A phenylalanine at the very end of the target chain was the most distinctive residue of the site, with binder side chains from a strand, a loop and a helix gathered around its ring. The target was an EGF-like calcium-binding domain-containing protein, and the starting design was a 78-residue minibinder.

Target: DVDECALGSHNCSSDQTCYNIQGSFRCLSYDCPPNYRRASDTRCERISCHDYLGCADAPARITHYALTFPDSVRTPANIFRIGPSPAFVGDSILLSIPSGNELGYFATRKLNSHTGVVLLRRPIVGGAHDFLLEAEMKLFRQGTVTSFVAKIFVFITTSPF

Starting design: SDEENEELGKKAIKNGIKLFEDEHQRNYLLKDGDKWYYVRILIDPDDGTIFNVLVSELPKEPTEEQIEKWRKFLESQR

Structure prediction before any mutation:
Amino acid sequence: DVDECALGSHNCSSDQTCYNIQGSFRCLSYDCPPNYRRASDTRCERISCHDYLGCADAPARITHYALTFPDSVRTPANIFRIGPSPAFVGDSILLSIPSGNELGYFATRKLNSHTGVVLLRRPIVGGAHDFLLEAEMKLFRQGTVTSFVAKIFVFITTSPF
Amino acid sequence: SDEENEELGKKAIKNGIKLFEDEHQRNYLLKDGDKWYYVRILIDPDDGTIFNVLVSELPKEPTEEQIEKWRKFLESQR
């Protein structure tokens, strides 16, 4: 395999991150939407909502992740854990995948009141696939509901060997 | 099943060939019986106490050349 990102043979724009996959590369955009400030290369945090009615329904934080695994991974497989860190007594979460799961390969599952996972339900068919999942956690804490989003780039590759 | 994957994860930590490790993941190759597996343990970087186990069965025993190529690939994604 050639490391296209290190060799500079990629054509990603300056605001994208080059990410190697087996035999190729991908250009990832970790954009922060309007009303978000950049907290890190991968994380966006919502600016105040005091004067914007619909803002409170938007996620308080958006974090970007990238992961790869072969299409032969055994299913069901927990691919991503979600939960507050730290968790406080009385925390409760509600999980969903509002975007990127149109083919139905993924689901969410709670492990307890404050921790859950995104899981791959069934084998990937047809070889390599790219997914961009938006997994949402709604955290119920002390009478308040806050939304958090993980944007998860999932790259399914053909056999690693 | 989740139970089978967890057991393979425990075996990989104890007996596996380490491919790659950082604060987010640990990746192993594991021979268990007559079969070879790729095992990835995912770590929550904030508290380090929660992990997921991903398992993929390999079609055959990996060669040293394949292992080194895979180690290099994983490092390139750092």

All structures and binding changes here came from computational prediction, and none was measured.

That phenylalanine, target Phe161, lay against binder Leu29, Leu58, Pro62, Gln66 and Trp70. The binder's second helix ran on past target Tyr19 to Gln22, while Val55 in its fourth strand paired backbone to backbone with target Arg74. In the first helix, binder Asp2 and Glu4 formed salt bridges with target Arg109 and Arg74, respectively. All substitutions below were in the binder.

## Candidate 1: Phe20→Tyr

Modelled in complex with the target, the Phe20→Tyr variant seemed no different as a binder from the starting design. Neither ring made steady target contact from this first-strand position, so the added hydroxyl apparently had no partner there. Phe20 stayed.

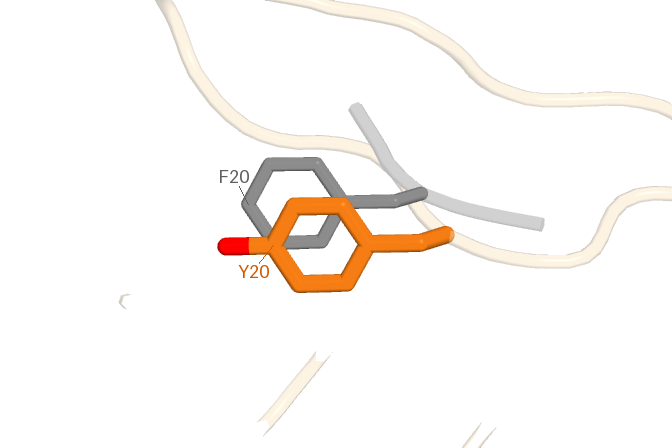
Phe20→Tyr, with the old side chain gray and the new one orange; target residues, blue in close-ups, were too distant to be drawn. Dashes in these pictures mark polar contacts in a single prediction; some don't hold up in repeat predictions, and the text doesn't count them.

## Candidate 2: His24→Lys

His24→Lys, assessed against the target, gave a predicted gain in affinity. Neither side chain held a target contact from this loop. Elsewhere, binder Leu54 came to rest against target Phe69, but the contacts did not explain how the lysine helped. Lys24 was carried forward.

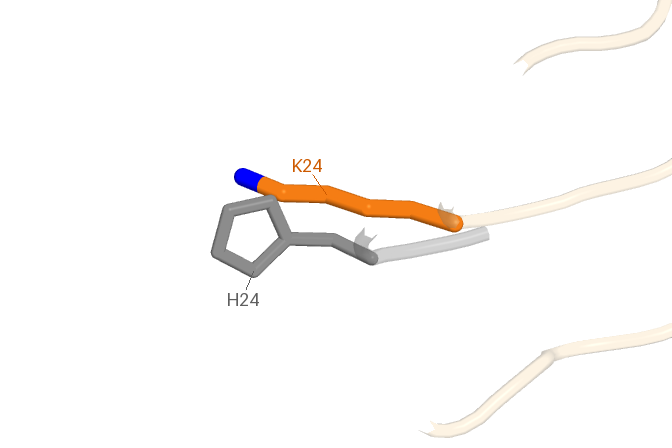
His24→Lys, with no target residue near enough to be drawn.

## Candidate 3: Gln77→Arg

Introduced into the best design so far, Gln77→Arg was a setback for predicted binding. At the end of the second helix, the glutamine had hydrogen-bonded to the backbone of target Asn20. The variant could not be placed reliably, so a poor fit for arginine's length or charge was only an inference. Gln77 was kept.

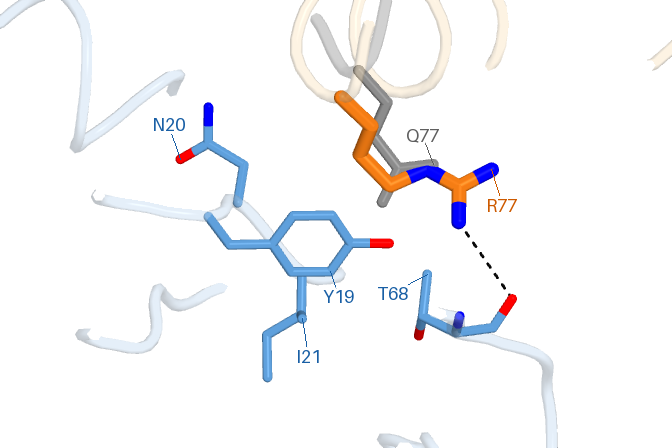
Gln77→Arg beside target Tyr19, Asn20, Ile21 and Thr68.

## Candidate 4: Ser76→Asn

Ser76→Asn was predicted to make a looser binder than the best design so far. Ser76, in the second helix, had sat against target Asp3 while its backbone hydrogen-bonded to target Asn20. The variant's position on the target was uncertain, perhaps because the larger amide crowded this close approach. It was dropped.

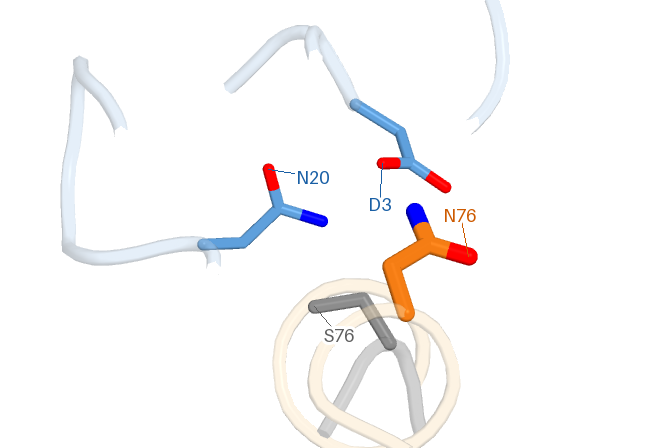
Ser76→Asn with target Asp3 and Asn20.

## Candidate 5: Gln77→Met

With Gln77→Met, the computed affinity was conserved. Methionine gave up the hydrogen bond to the backbone of target Asn20 and instead lay against target Tyr19 and Asn20. Packing by an uncharged chain apparently compensated, suggesting that arginine's problem went beyond the loss of that bond. Gln77 remained.

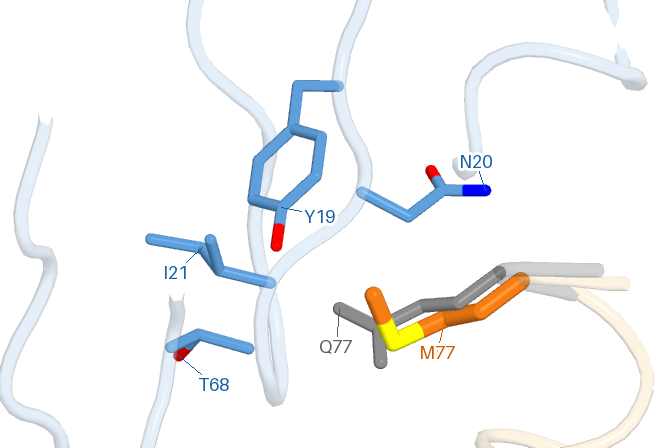
Gln77→Met beside target Tyr19, Asn20, Ile21 and Thr68.

## Candidate 6: Trp70→Arg

The modelled Trp70→Arg variant seemed to bind about as well as the best design so far. From the second helix, tryptophan had covered target Gln22, Pro160 and Phe161. Arginine hydrogen-bonded to Gln22 and stayed against Phe161 but left Pro160, which binder Pro59 now met. The gains and losses may have cancelled, and the substitution was not adopted.

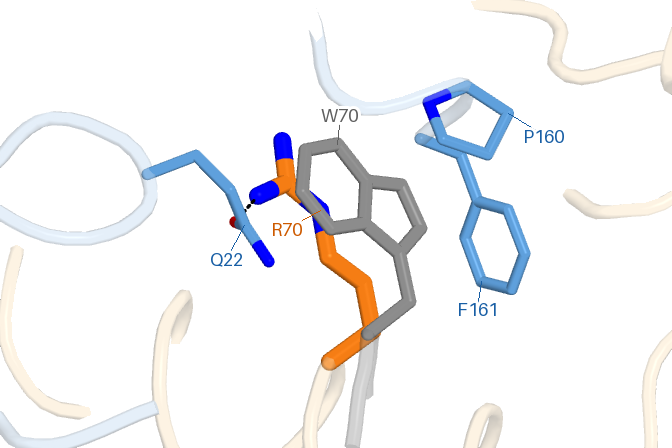
Trp70→Arg with target Gln22, Pro160 and Phe161.

## Candidate 7: Gln66→Asp

Gln66→Asp showed essentially no change in predicted affinity. The second-helix glutamine had leaned on target Phe161, which the shorter aspartate only grazed. Binder Gln77 gained packing against target Tyr19, while binder Asp2 lost its salt bridge to target Arg109. These shifts seemed to balance, and Gln66 was retained.

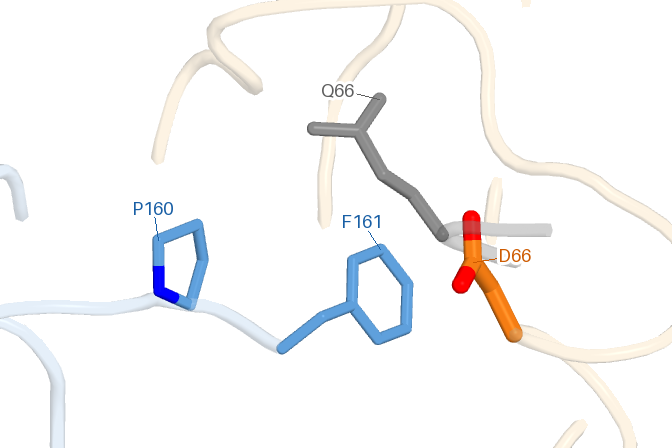
Gln66→Asp near target Pro160 and Phe161.

## Candidate 8: Phe51→Pro

Introduced into the fourth strand, Phe51→Pro was a neutral change for modelled binding. Proline lost the ring's contact with target Arg81, and binder Asn52 lost a hydrogen bond to the backbone of target Asn78. Binder Ile50 took over against Arg81, which may have covered the cost. Phe51 stayed.

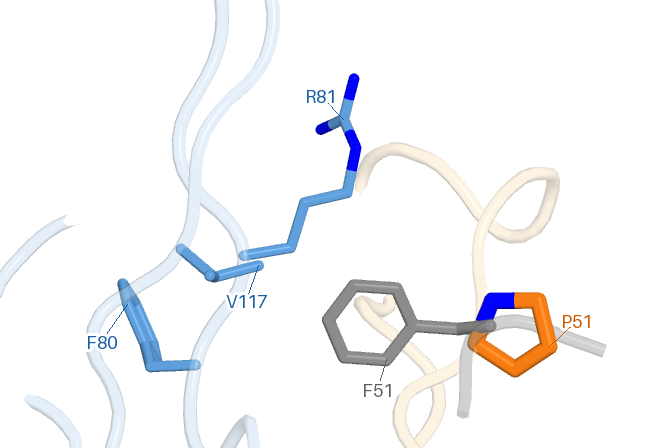
Phe51→Pro with target Phe80, Arg81 and Val117.

## Candidate 9: Pro62→Ile

Pro62→Ile was expected to loosen binding relative to the best design so far. The loop proline had rested on target Phe161, and no dependable complex emerged with isoleucine. Since both are nonpolar, proline's compact ring or its restraint of the backbone probably mattered more than hydrophobicity alone. Pro62 was kept.

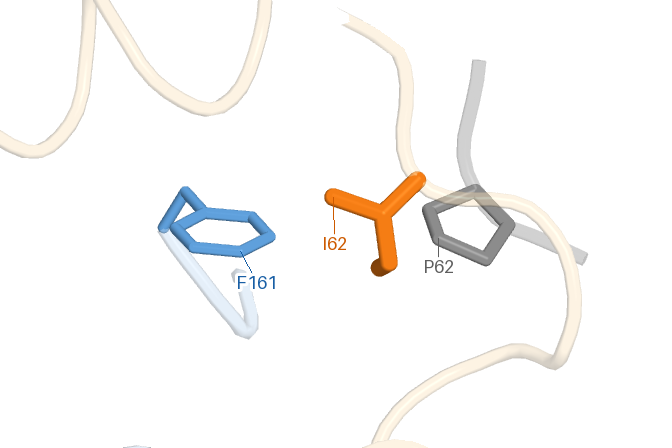
Pro62→Ile next to target Phe161.

## Candidate 10: Ser76→Glu

Ser76→Glu compromised the predicted affinity. Serine's contacts with target Asp3 and Asn20 gave way to an arrangement too uncertain to read. Glutamate may have been repelled by Asp3, although neutral asparagine had also fared worse, making size the simpler shared explanation. Ser76 remained.

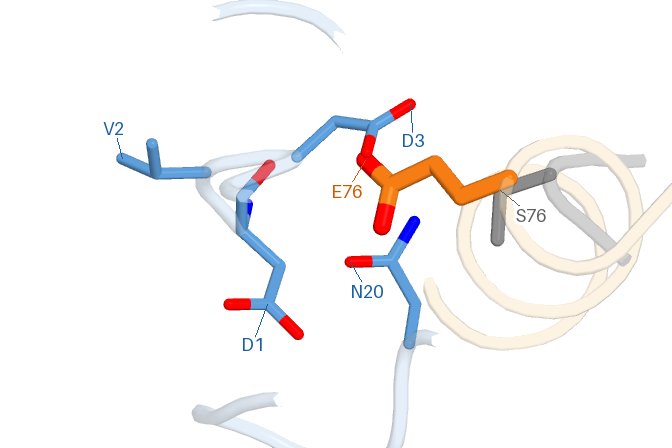
Ser76→Glu with target Asp1, Val2, Asp3 and Asn20.

## Candidate 11: Phe73→Gln

Modelled with the target, the Phe73→Gln variant seemed a far weaker binder. The ring had projected from the second helix onto target Ile21 and Gln22, and without it the binder had no trustworthy placement. A flexible polar chain presumably could not replace that broad nonpolar face. The candidate was discarded.

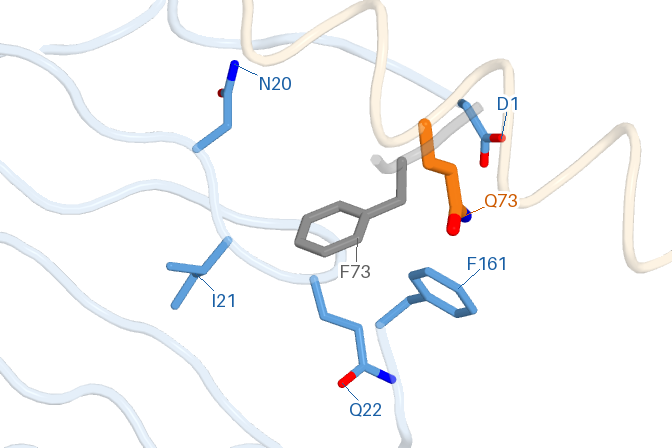
Phe73→Gln among target Asp1, Asn20, Ile21, Gln22 and Phe161.

## Candidate 12: Asp2→His

Asp2→His registered a loss in computed affinity. Histidine removed the negative charge that had paired the first helix with target Arg109, and the resulting complex was poorly defined. That salt bridge had vanished without penalty in candidate 7, so its loss was at most a partial explanation. Asp2 was retained.

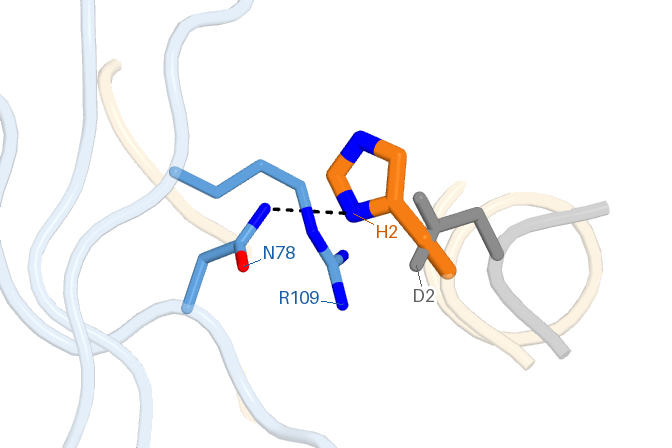
Asp2→His near target Asn78 and Arg109.

## Candidate 13: Leu54→Met

In this binder, Leu54→Met was neutral for predicted binding. The fourth-strand leucine had touched target Phe69, and methionine kept that contact while also reaching target Val73. Either hydrophobic chain seemed to suit the patch, with methionine's flexibility perhaps offsetting its reach. Leu54 stayed.

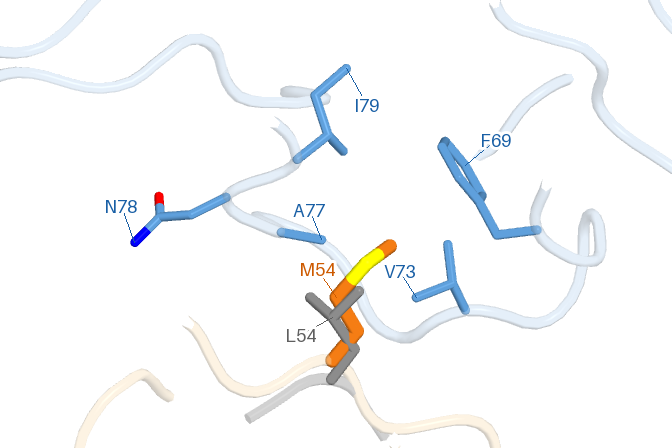
Leu54→Met with target Phe69, Val73, Ala77, Asn78 and Ile79.

## Candidate 14: Ser56→Tyr

Ser56→Tyr was predicted to make a much looser binder than the best design so far. The fourth-strand serine had fitted against target Ser72 and hydrogen-bonded to the backbone of target Val73. No reliable binding geometry was found with tyrosine, whose bulk may have disrupted the backbone pairing at neighbouring binder Val55. Ser56 was kept.

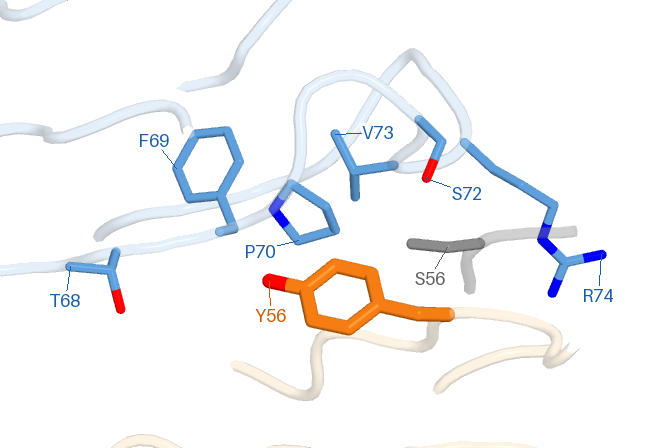
Ser56→Tyr beside target Phe69, Pro70, Ser72, Val73 and Arg74.

## Candidate 15: Trp70→Gln

Trp70→Gln gave a greatly improved predicted affinity. Glutamine replaced tryptophan's packing against target Gln22 with a hydrogen bond, yet still lay against target Pro160 and Phe161. Binder Leu54 also gained contact with target Val73.

Arginine had bonded to Gln22 without benefit, so the bond alone was unlikely to explain the gain. A smaller, uncharged chain that satisfied the target's amide and kept the packing seemed the better fit. Gln70 joined Lys24 in the best design so far.

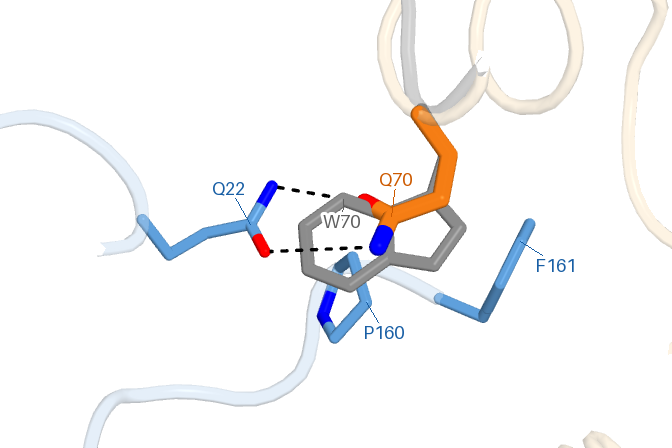
Trp70→Gln with target Gln22, Pro160 and Phe161.

## Candidate 16: Phe73→Ser

In the modelled complex, the Phe73→Ser variant seemed a weaker binder. The ring had spanned target Asn20, Ile21 and Gln22, whereas serine only brushed target Asp1 and Gln22. Binder Gln77 also slipped from a hydrogen bond with the Asn20 backbone to simple packing. As with glutamine here, the loss of nonpolar surface was the likely cause. Phe73 remained.

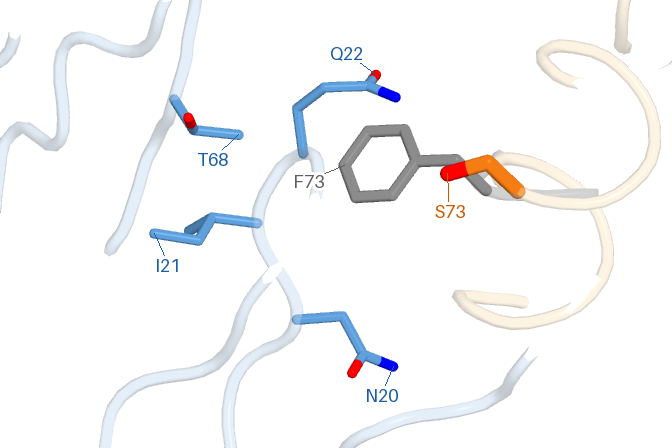
Phe73→Ser near target Asn20, Ile21, Gln22 and Thr68.

## Candidate 17: Arg40→Gln

Arg40→Gln, assessed against the target, brought a gain in computed affinity. In the third strand, glutamine preserved arginine's hydrogen bond to the backbone of target Thr68 and added packing against target Phe69. Binder Asp46 gained a salt bridge with target Arg43, and binder Gln66 a hydrogen bond to the backbone of target Phe161.

In exchange, binder Leu54 left target Val73, and binder Ser56 lost its contacts with target Ser72 and Val73. The shorter, neutral chain may have let the interface settle differently. Gln40 was adopted.

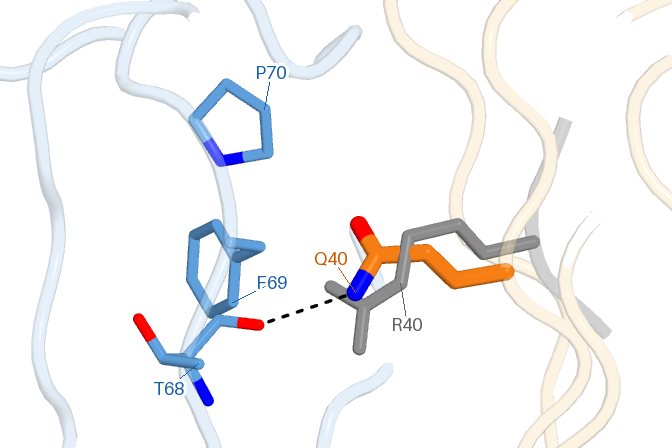
Arg40→Gln with target Thr68, Phe69 and Pro70.

## The resulting design

The best design overall combined His24→Lys, Trp70→Gln and Arg40→Gln. It was predicted to bind far better than the starting design, with a confidently modelled interface.

Final design: SDEENEELGKKAIKNGIKLFEDEKQRNYLLKDGDKWYYVQILIDPDDGTIFNVLVSELPKEPTEEQIEKQRKFLESQR

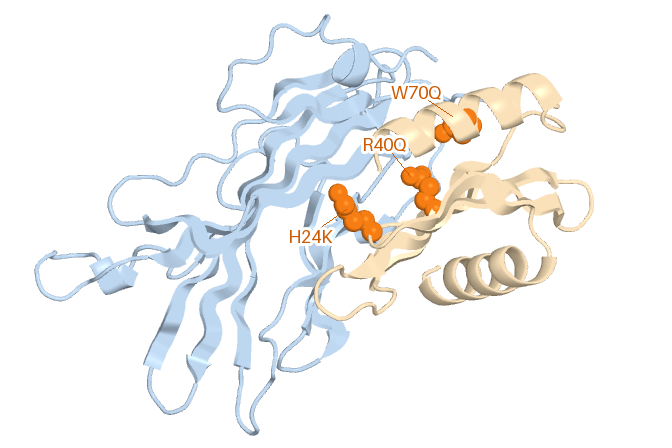
The final complex, with the target pale blue, the binder pale orange and the substituted side chains Lys24, Gln40 and Gln70 as orange spheres.

## What the target wanted

The predictions favored enclosing target Phe161 with binder Leu29, Tyr38, Leu58, Pro59 and Pro62, and laying binder Phe73 across target Asn20 to Gln22. At binder positions 40 and 70 they preferred glutamine, which could both hydrogen-bond and pack. Binder Val55 supplied the backbone pairing with target Arg74, while binder Asp2, Glu4 and Asp46 met target arginines. Leucine or methionine served at binder position 54, and glutamine or methionine at 77. Binder Lys24 was favored for reasons the contacts did not reveal.

The changes to avoid in the binder, by the same predictions, were polar replacements for Phe73, a bulky ring in place of Ser56, larger chains in place of Ser76, arginine at 77, isoleucine at 62 and histidine at 2.